The target is DivIVA from Mycolicibacterium gilvum: MSDGAVTAEYLRNFVFDKPSFGKRGYNEKAVADFVALCARRLDGRGHLTAADVRNVRFNKPPLGRRGYDDAQVDQLLTEIATAIDKLDA

The starting design is a 91-residue minibinder: NAAKAAAEAAAMAKFKKMSKKQLVKEMKKSIKQYKKLLKKLPPKKRKILEKMHSIEDMEDLLKKFEKSSGSVDKLKVIEELLALMEVKALQ

This is the structural model for those sequences.
């Protein structure tokens, strides 16, 4: 990602990795739902704040699901929070 | 405009402080008001709004929120409440 190019379109097309073998990451639906709220905000709609992004927590996936990689999701959230800060600056 | 933005920010802060029970009650009230609004609209406009703000999706969200207290579901409910306030204000 170069120079803060986190946009709504980037988020809509984002492909989440599965966590490392033997690990359970974040609940897939919860992550997808939240990232959709972030995309809405980056389109200039909605009311989500950078603080909301920094404070969000995700449950483990249901039994039988591996979820999305927690480190990858955490990094994406940091980039999203930074992008929202720029909108609010 | 600044007055609209301030009202939305105040509503957001208010909704964030509400309990799960209070948010469920507020969401049910807002859906009921939205259904009433839709009945007053010309069919073409009603169809457009129903596509943008699906009653079925909102009711499904409410059912899921009633069963859980996940922070993402709470934020989704709050965002829907704010969206419905905007629809009402435009009428």
């Amino acid at each position: 990602m170069s120079d803060g190019a986190v946009t709504a379109e980037y988020l809509r097309n984002f492909v989440f990795d599965k966590p490392s073998f033997g690990k359970r990451g974040y609940n897939e639906k919860a992550v997808a739902d939240f990232v959709a709220l972030c995309a809405r905000r980056l389109d200039g709609r909605g009311h989500l704040t950078a603080a909301d992004v920094r404070n969000v927590r995700f449950n483990k996936p249901p039994l039988g699901r591996r979820g999305y990689d927690d480190a990858q999701v955490d990094q994406l959230l940091t980039e999203i929070a930074t992008a929202i800060d720029k909108l609010d600056a | 405009n600044a007055a609209k933005a301030a009202a939305e920010a105040a509503a957001m802060a208010k909704f964030k402080k509400m309990s799960k029970k209070q948010l469920v009650k507020e969401m049910k009230k807002s859906i009921k008001q939205y259904k009433k609004l839709l009945k007053k609209l010309p069919p073409k406009k009603r169809k457009i709004l129903e596509k943008m703000h699906s009653i079925e999706d909102m009711e499904d969200l409410l059912k899921k929120f009633e069963k859980s207290s996940g922070s993402v579901d709470k934020l989704k409910v709050i965002e829907e409440l704010l969206a419905l306030m905007e629809v009402k204000a435009l009428q």

Every structure and effect on binding here is a model's prediction, and none has been measured.

The binder sits mainly on its fifth helix. Val72 and Leu75 meet the target's Phe34, Lys76 pairs with target Asp33, and Glu79 hydrogen-bonds to the loop backbone at target His47 and Leu48. The binder's Leu82, and Glu8 and Met12 from helix 1, gather around that histidine, while Lys16 pairs with target Asp52. Each mutant is built on and compared with the reference, the best design so far.

Problem: Is K64A+K76N an upgrade?

Solution: No, it is a large predicted downgrade, with no reliable pose. The swaps remove two binder lysines from near the target's like-charged Lys29, but Lys76 also lay against target Leu37 and formed a salt bridge with Asp33. Losing those contacts may outweigh any relief from repulsion, though neither swap is tested alone.

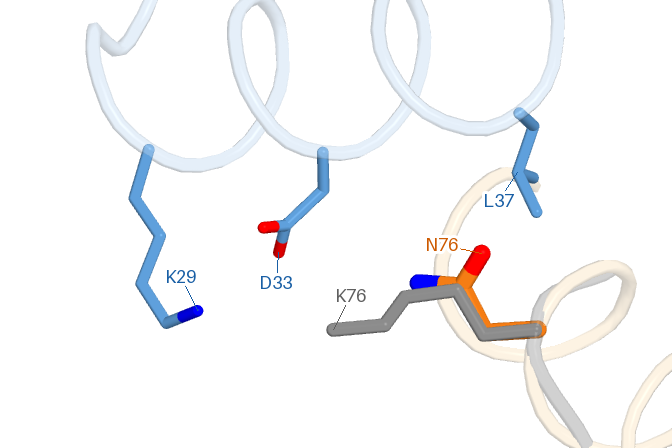
K76N overlaid on the earlier pose near target Lys29, Asp33 and Leu37, with the old side chain gray, the new one orange and target residues blue. Each close-up shows one of several predicted models, with close polar atoms joined by dashes; the text counts only contacts that most of the models share.

Problem: Does S71Q+V72G outperform the reference at binding?

Solution: No, it is predicted to underperform badly, and the model cannot place it with confidence. Binder Ser71 only grazed the target, but Val72 nestled against target Asp33, Phe34 and Phe58. Glycine offers no side chain to that aromatic patch and tends to loosen helices, making it the likelier culprit.

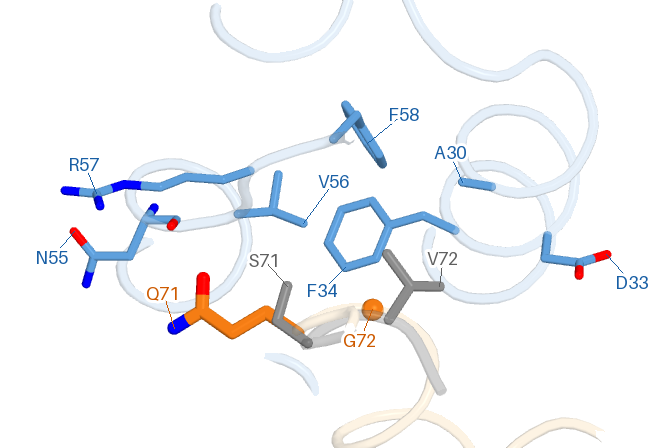
S71Q+V72G near target Phe34, Arg57 and Phe58.

Problem: Does K76N+E80D lose affinity for the target?

Solution: Yes, much of the predicted affinity goes, along with any dependable pose. Binder Glu80 merely brushed target Arg40. Both mutants carrying Asn76 fare badly, which suggests that the long lysine's bridge to target Asp33 matters.

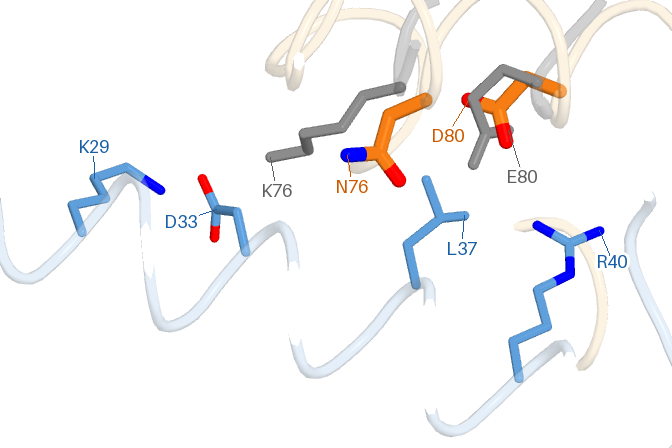
K76N+E80D near target Asp33, Leu37 and Arg40.

Problem: Is L82I an upgrade?

Solution: No, the prediction is more of a sidegrade. Isoleucine is as large and as nonpolar as leucine, and it rests on target His47 too. The reference keeps Leu82.

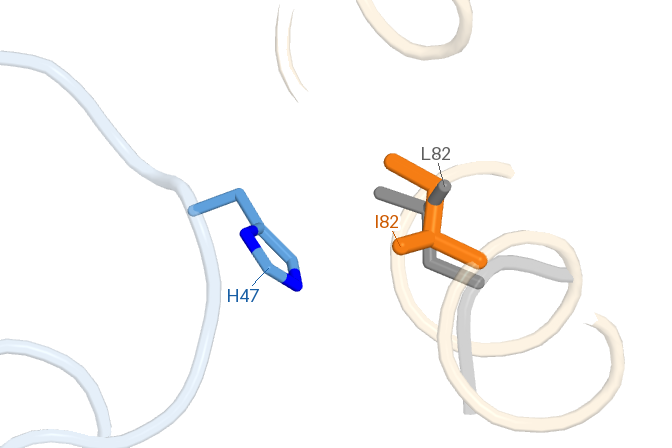
L82I beside target His47.

Problem: Does S71D outperform the reference at binding?

Solution: Yes, it is predicted to outperform by a wide margin. Where serine skimmed target Val56 and Arg57, aspartate lies against Arg57, forms a salt bridge with it and hydrogen-bonds to its backbone. An acid seems well suited to anchoring the helix on this loop. Binder Val72 also reaches target Ala30, and Glu79 adds a hydrogen bond to target His47. This mutant becomes the reference.

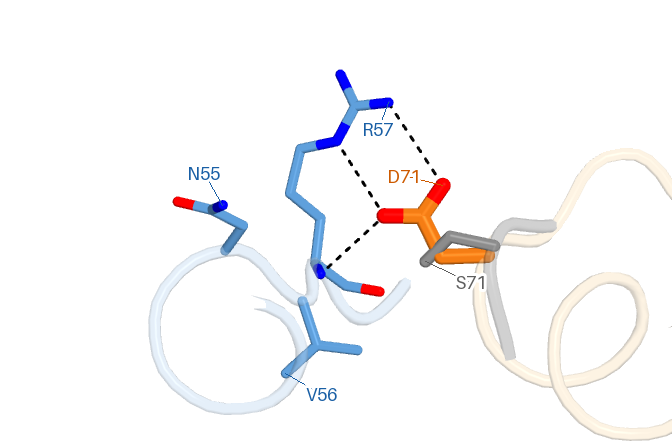
S71D beside target Asn55, Val56 and Arg57.

Problem: Does E79Q lose affinity for the target?

Solution: Yes, predicted affinity falls steeply, and no credible pose emerges. Binder Glu79 hydrogen-bonded to target His47 and the backbone of His47 and Leu48. Glutamine has nearly the same shape but no charge, so the loop probably needs a carboxylate, a stronger hydrogen-bond acceptor.

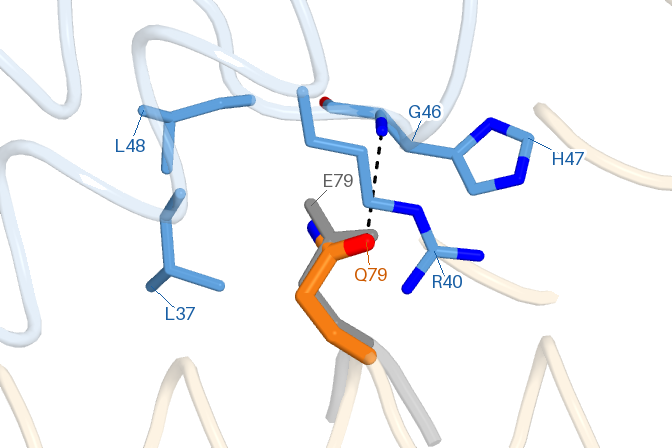
E79Q near target Arg40, Gly46, His47 and Leu48.

Problem: Is M12R+E79D an upgrade?

Solution: Yes, it is a predicted upgrade. Binder Met12 simply leaned on target His47, whereas arginine hydrogen-bonds to its backbone and touches target Thr49. The shorter Asp79 gives up a hydrogen bond to His47 but keeps those to the loop backbone, meets target Leu37 and pairs with Arg40. Binder Glu80 also pairs with Arg40, and Leu75 reaches target Asp52. The added polar contacts may explain the gain, but the credit cannot be divided. Both swaps enter the reference.

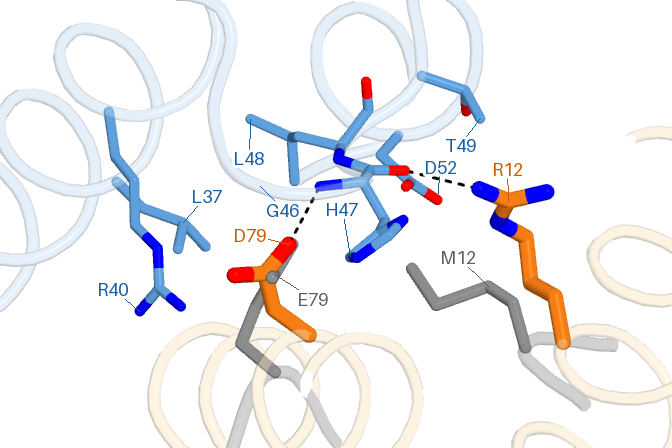
M12R+E79D near target Arg40, His47, Leu48 and Thr49.

Problem: Does D79R outperform the reference at binding?

Solution: No, it is expected to underperform severely, and its placement is uncertain. The swap puts a long, positive side chain where an acid paired with target Arg40 and held the loop backbone. Repulsion and crowding are both plausible.

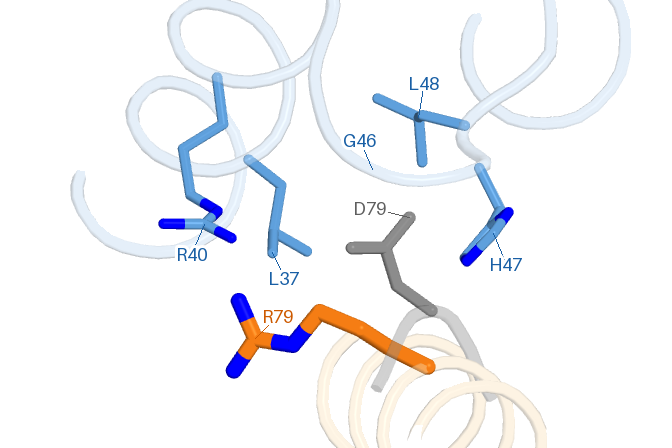
D79R near target Arg40, His47 and Leu48.

Problem: Does L82I, made on the current reference, lose affinity?

Solution: Yes, this time the predicted loss is large. Ile82 still touches target His47, and binder Arg12 gains a salt bridge to target Asp52. However, binder Glu8 and Asp79 lose hydrogen bonds to target His47 and Leu48, respectively. Perhaps the remodelled site around the loop is less tolerant of isoleucine's branching near the backbone. A swap that is neutral in one design can be costly in another.

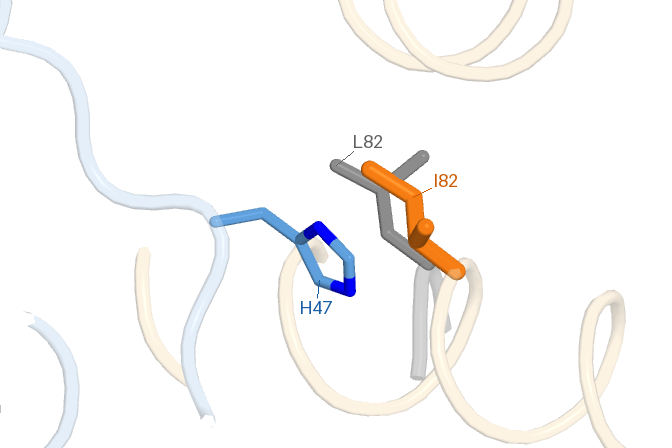
L82I beside target His47.

Problem: Is A7K+A83L an upgrade?

Solution: No, it is a predicted downgrade. Binder position 7 makes no lasting contact with either side chain. Leu83 presses on target Arg40 and His47, which alanine only skirted, and binder Lys64 pairs with target Asp33. Meanwhile, binder Glu8 and Asp79 lose their hydrogen bonds to target His47 and Leu48, and Asp71 its salt bridge to target Arg57. The extra bulk may nudge the binder out of position.

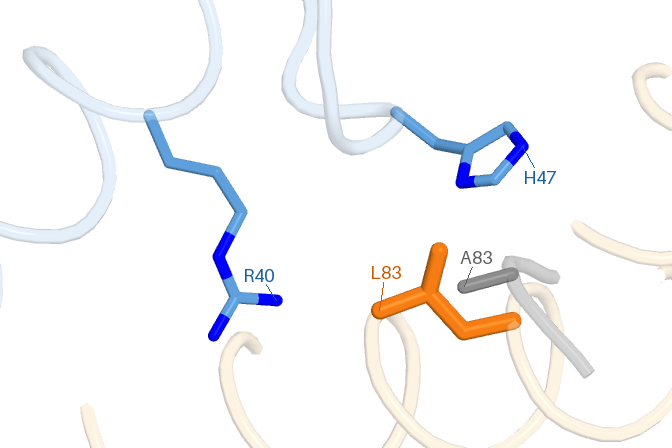
A83L beside target Arg40 and His47.

Problem: Does L75F outperform the reference at binding?

Solution: No, it falls far short in the prediction. The ring keeps leucine's contacts with target Phe34 and Asp52 and adds Leu48 and Val56. Yet binder Asp79 loses touch with target Leu37 and its hydrogen bond to Leu48. Phenylalanine appears too large, gaining contacts at its neighbour's expense.

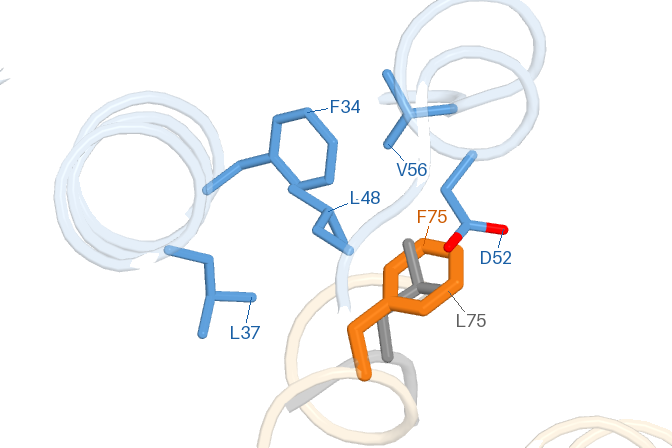
L75F among target Phe34, Leu48, Asp52 and Val56.

Problem: Does L75F+D79A lose affinity for the target?

Solution: Yes, modelled affinity drops sharply. Binder Phe75 makes the same broad contacts, but Ala79 has no steady hold on the target, and Lys76 leaves target Leu37. Shrinking position 79 does not rescue the ring, and it sacrifices the acid's bonds to target Arg40 and the loop.

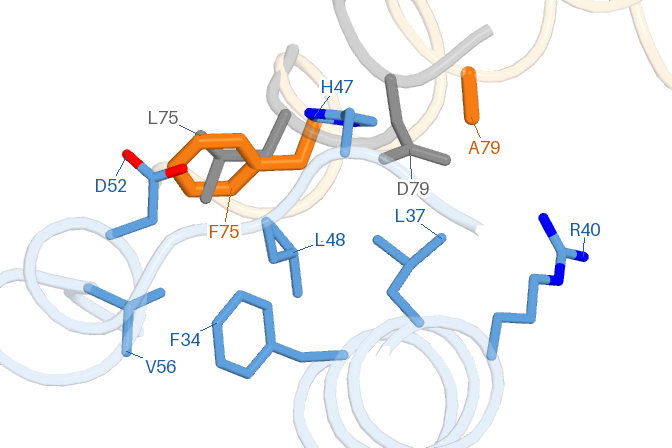
L75F+D79A near target Phe34, Arg40, His47 and Leu48.

Problem: Is E8D+L82F an upgrade?

Solution: No, it is a major computed downgrade. Binder Glu8 and Leu82 both touched target His47. Now the binder adopts a different pose, in which neither replacement makes a stable contact. Aspartate may be too short, phenylalanine too bulky, or both.

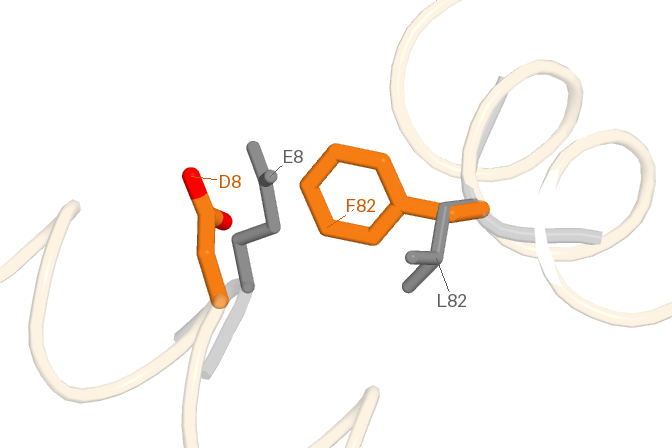
E8D+L82F with the old binder overlaid on the new pose and no target residue close enough to draw.

Problem: Does L75A+D79Y outperform the reference at binding?

Solution: No, it is predicted to do far worse, with no convincing pose. Alanine probably leaves a gap where binder Leu75 met target Phe34, while tyrosine puts a neutral ring where the acid paired with target Arg40. Either could be enough.

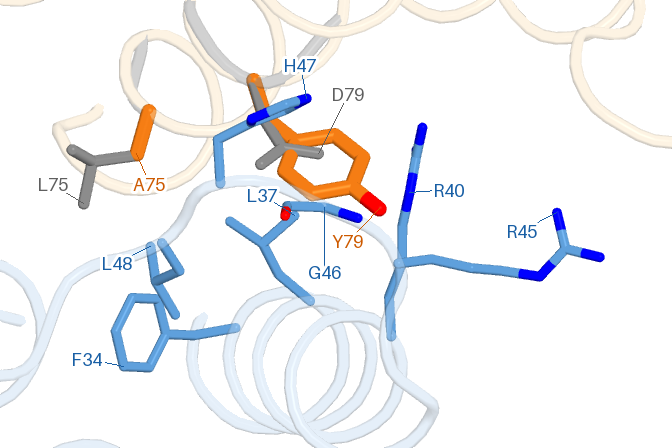
L75A+D79Y overlaid on the earlier pose near target Phe34, Arg40 and His47.

Problem: Does L75E lose affinity for the target?

Solution: Yes, the expected loss is heavy, and the model settles on no trustworthy pose. Glutamate would bury a charge against target Phe34 and beside the like-charged Asp52, a site that apparently prefers a nonpolar side chain.

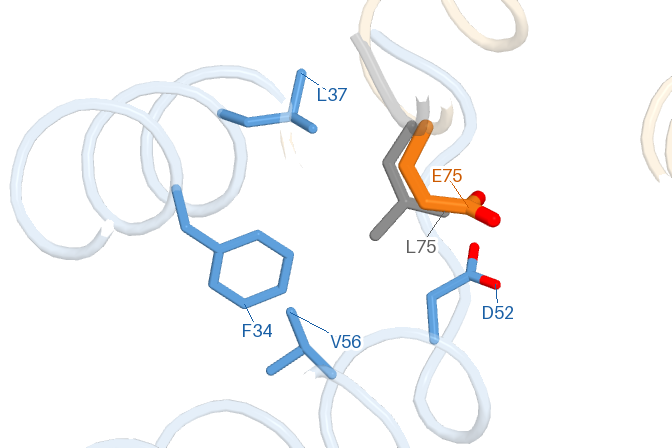
L75E overlaid on the earlier pose near target Phe34, Asp52 and Val56.

Problem: Is M52D+A83S an upgrade?

Solution: Yes, the model predicts an upgrade. Binder Met52, in helix 3, hardly reached target Arg45, and its replacement makes no regular contact. Ser83, like alanine, only grazes target Arg40 and His47. Elsewhere, binder Lys64 pairs with target Asp33 and Leu75 reaches target Val56, while Glu80 loses its bridge to target Arg40. The contacts do not clearly explain the gain. Both swaps are kept.

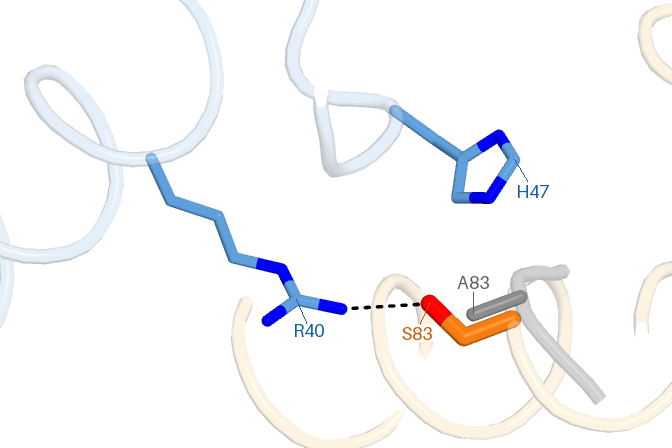
A83S beside target Arg40 and His47.

The best design overall carries M12R+M52D+S71D+E79D+A83S. It has a confidently modelled interface and is predicted to bind far better than the start: NAAKAAAEAAARAKFKKMSKKQLVKEMKKSIKQYKKLLKKLPPKKRKILEKDHSIEDMEDLLKKFEKSSGDVDKLKVIDELLSLMEVKALQ

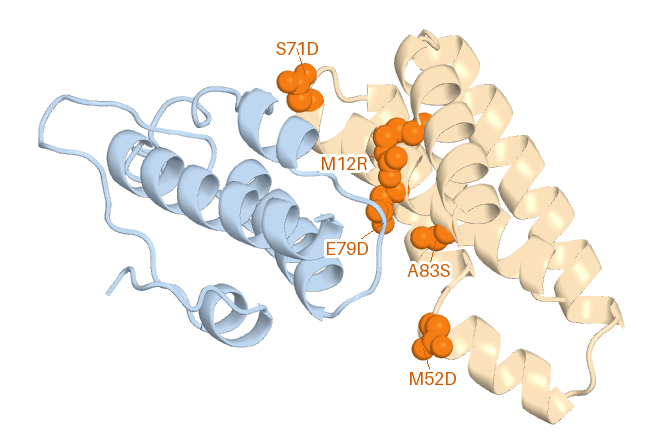
The final complex, with the target pale blue, the binder pale orange and the side chains changed from the start as orange spheres.

The predictions favor a compact nonpolar centre flanked by well-placed charges. At the centre, they favor binder Val72 and Leu75 against target Phe34, with position 75 neither aromatic nor charged. Position 79 wants an acid, facing target Arg40 and the His47 backbone. Aspartate at 71 gives the clearest single-swap gain, and in the final model its hold is on the backbone of target Arg57.

With less certainty, since these positions change only alongside others, the predictions favor lysine at 76 for target Asp33, Glu8 and Arg12 around target His47, and a small residue at 83. Leucine is the safer choice at 82. They disfavor neutralizing or reversing the charge at 79, stripping the centre of its side chains, and adding bulk that wins new contacts while disturbing existing hydrogen bonds.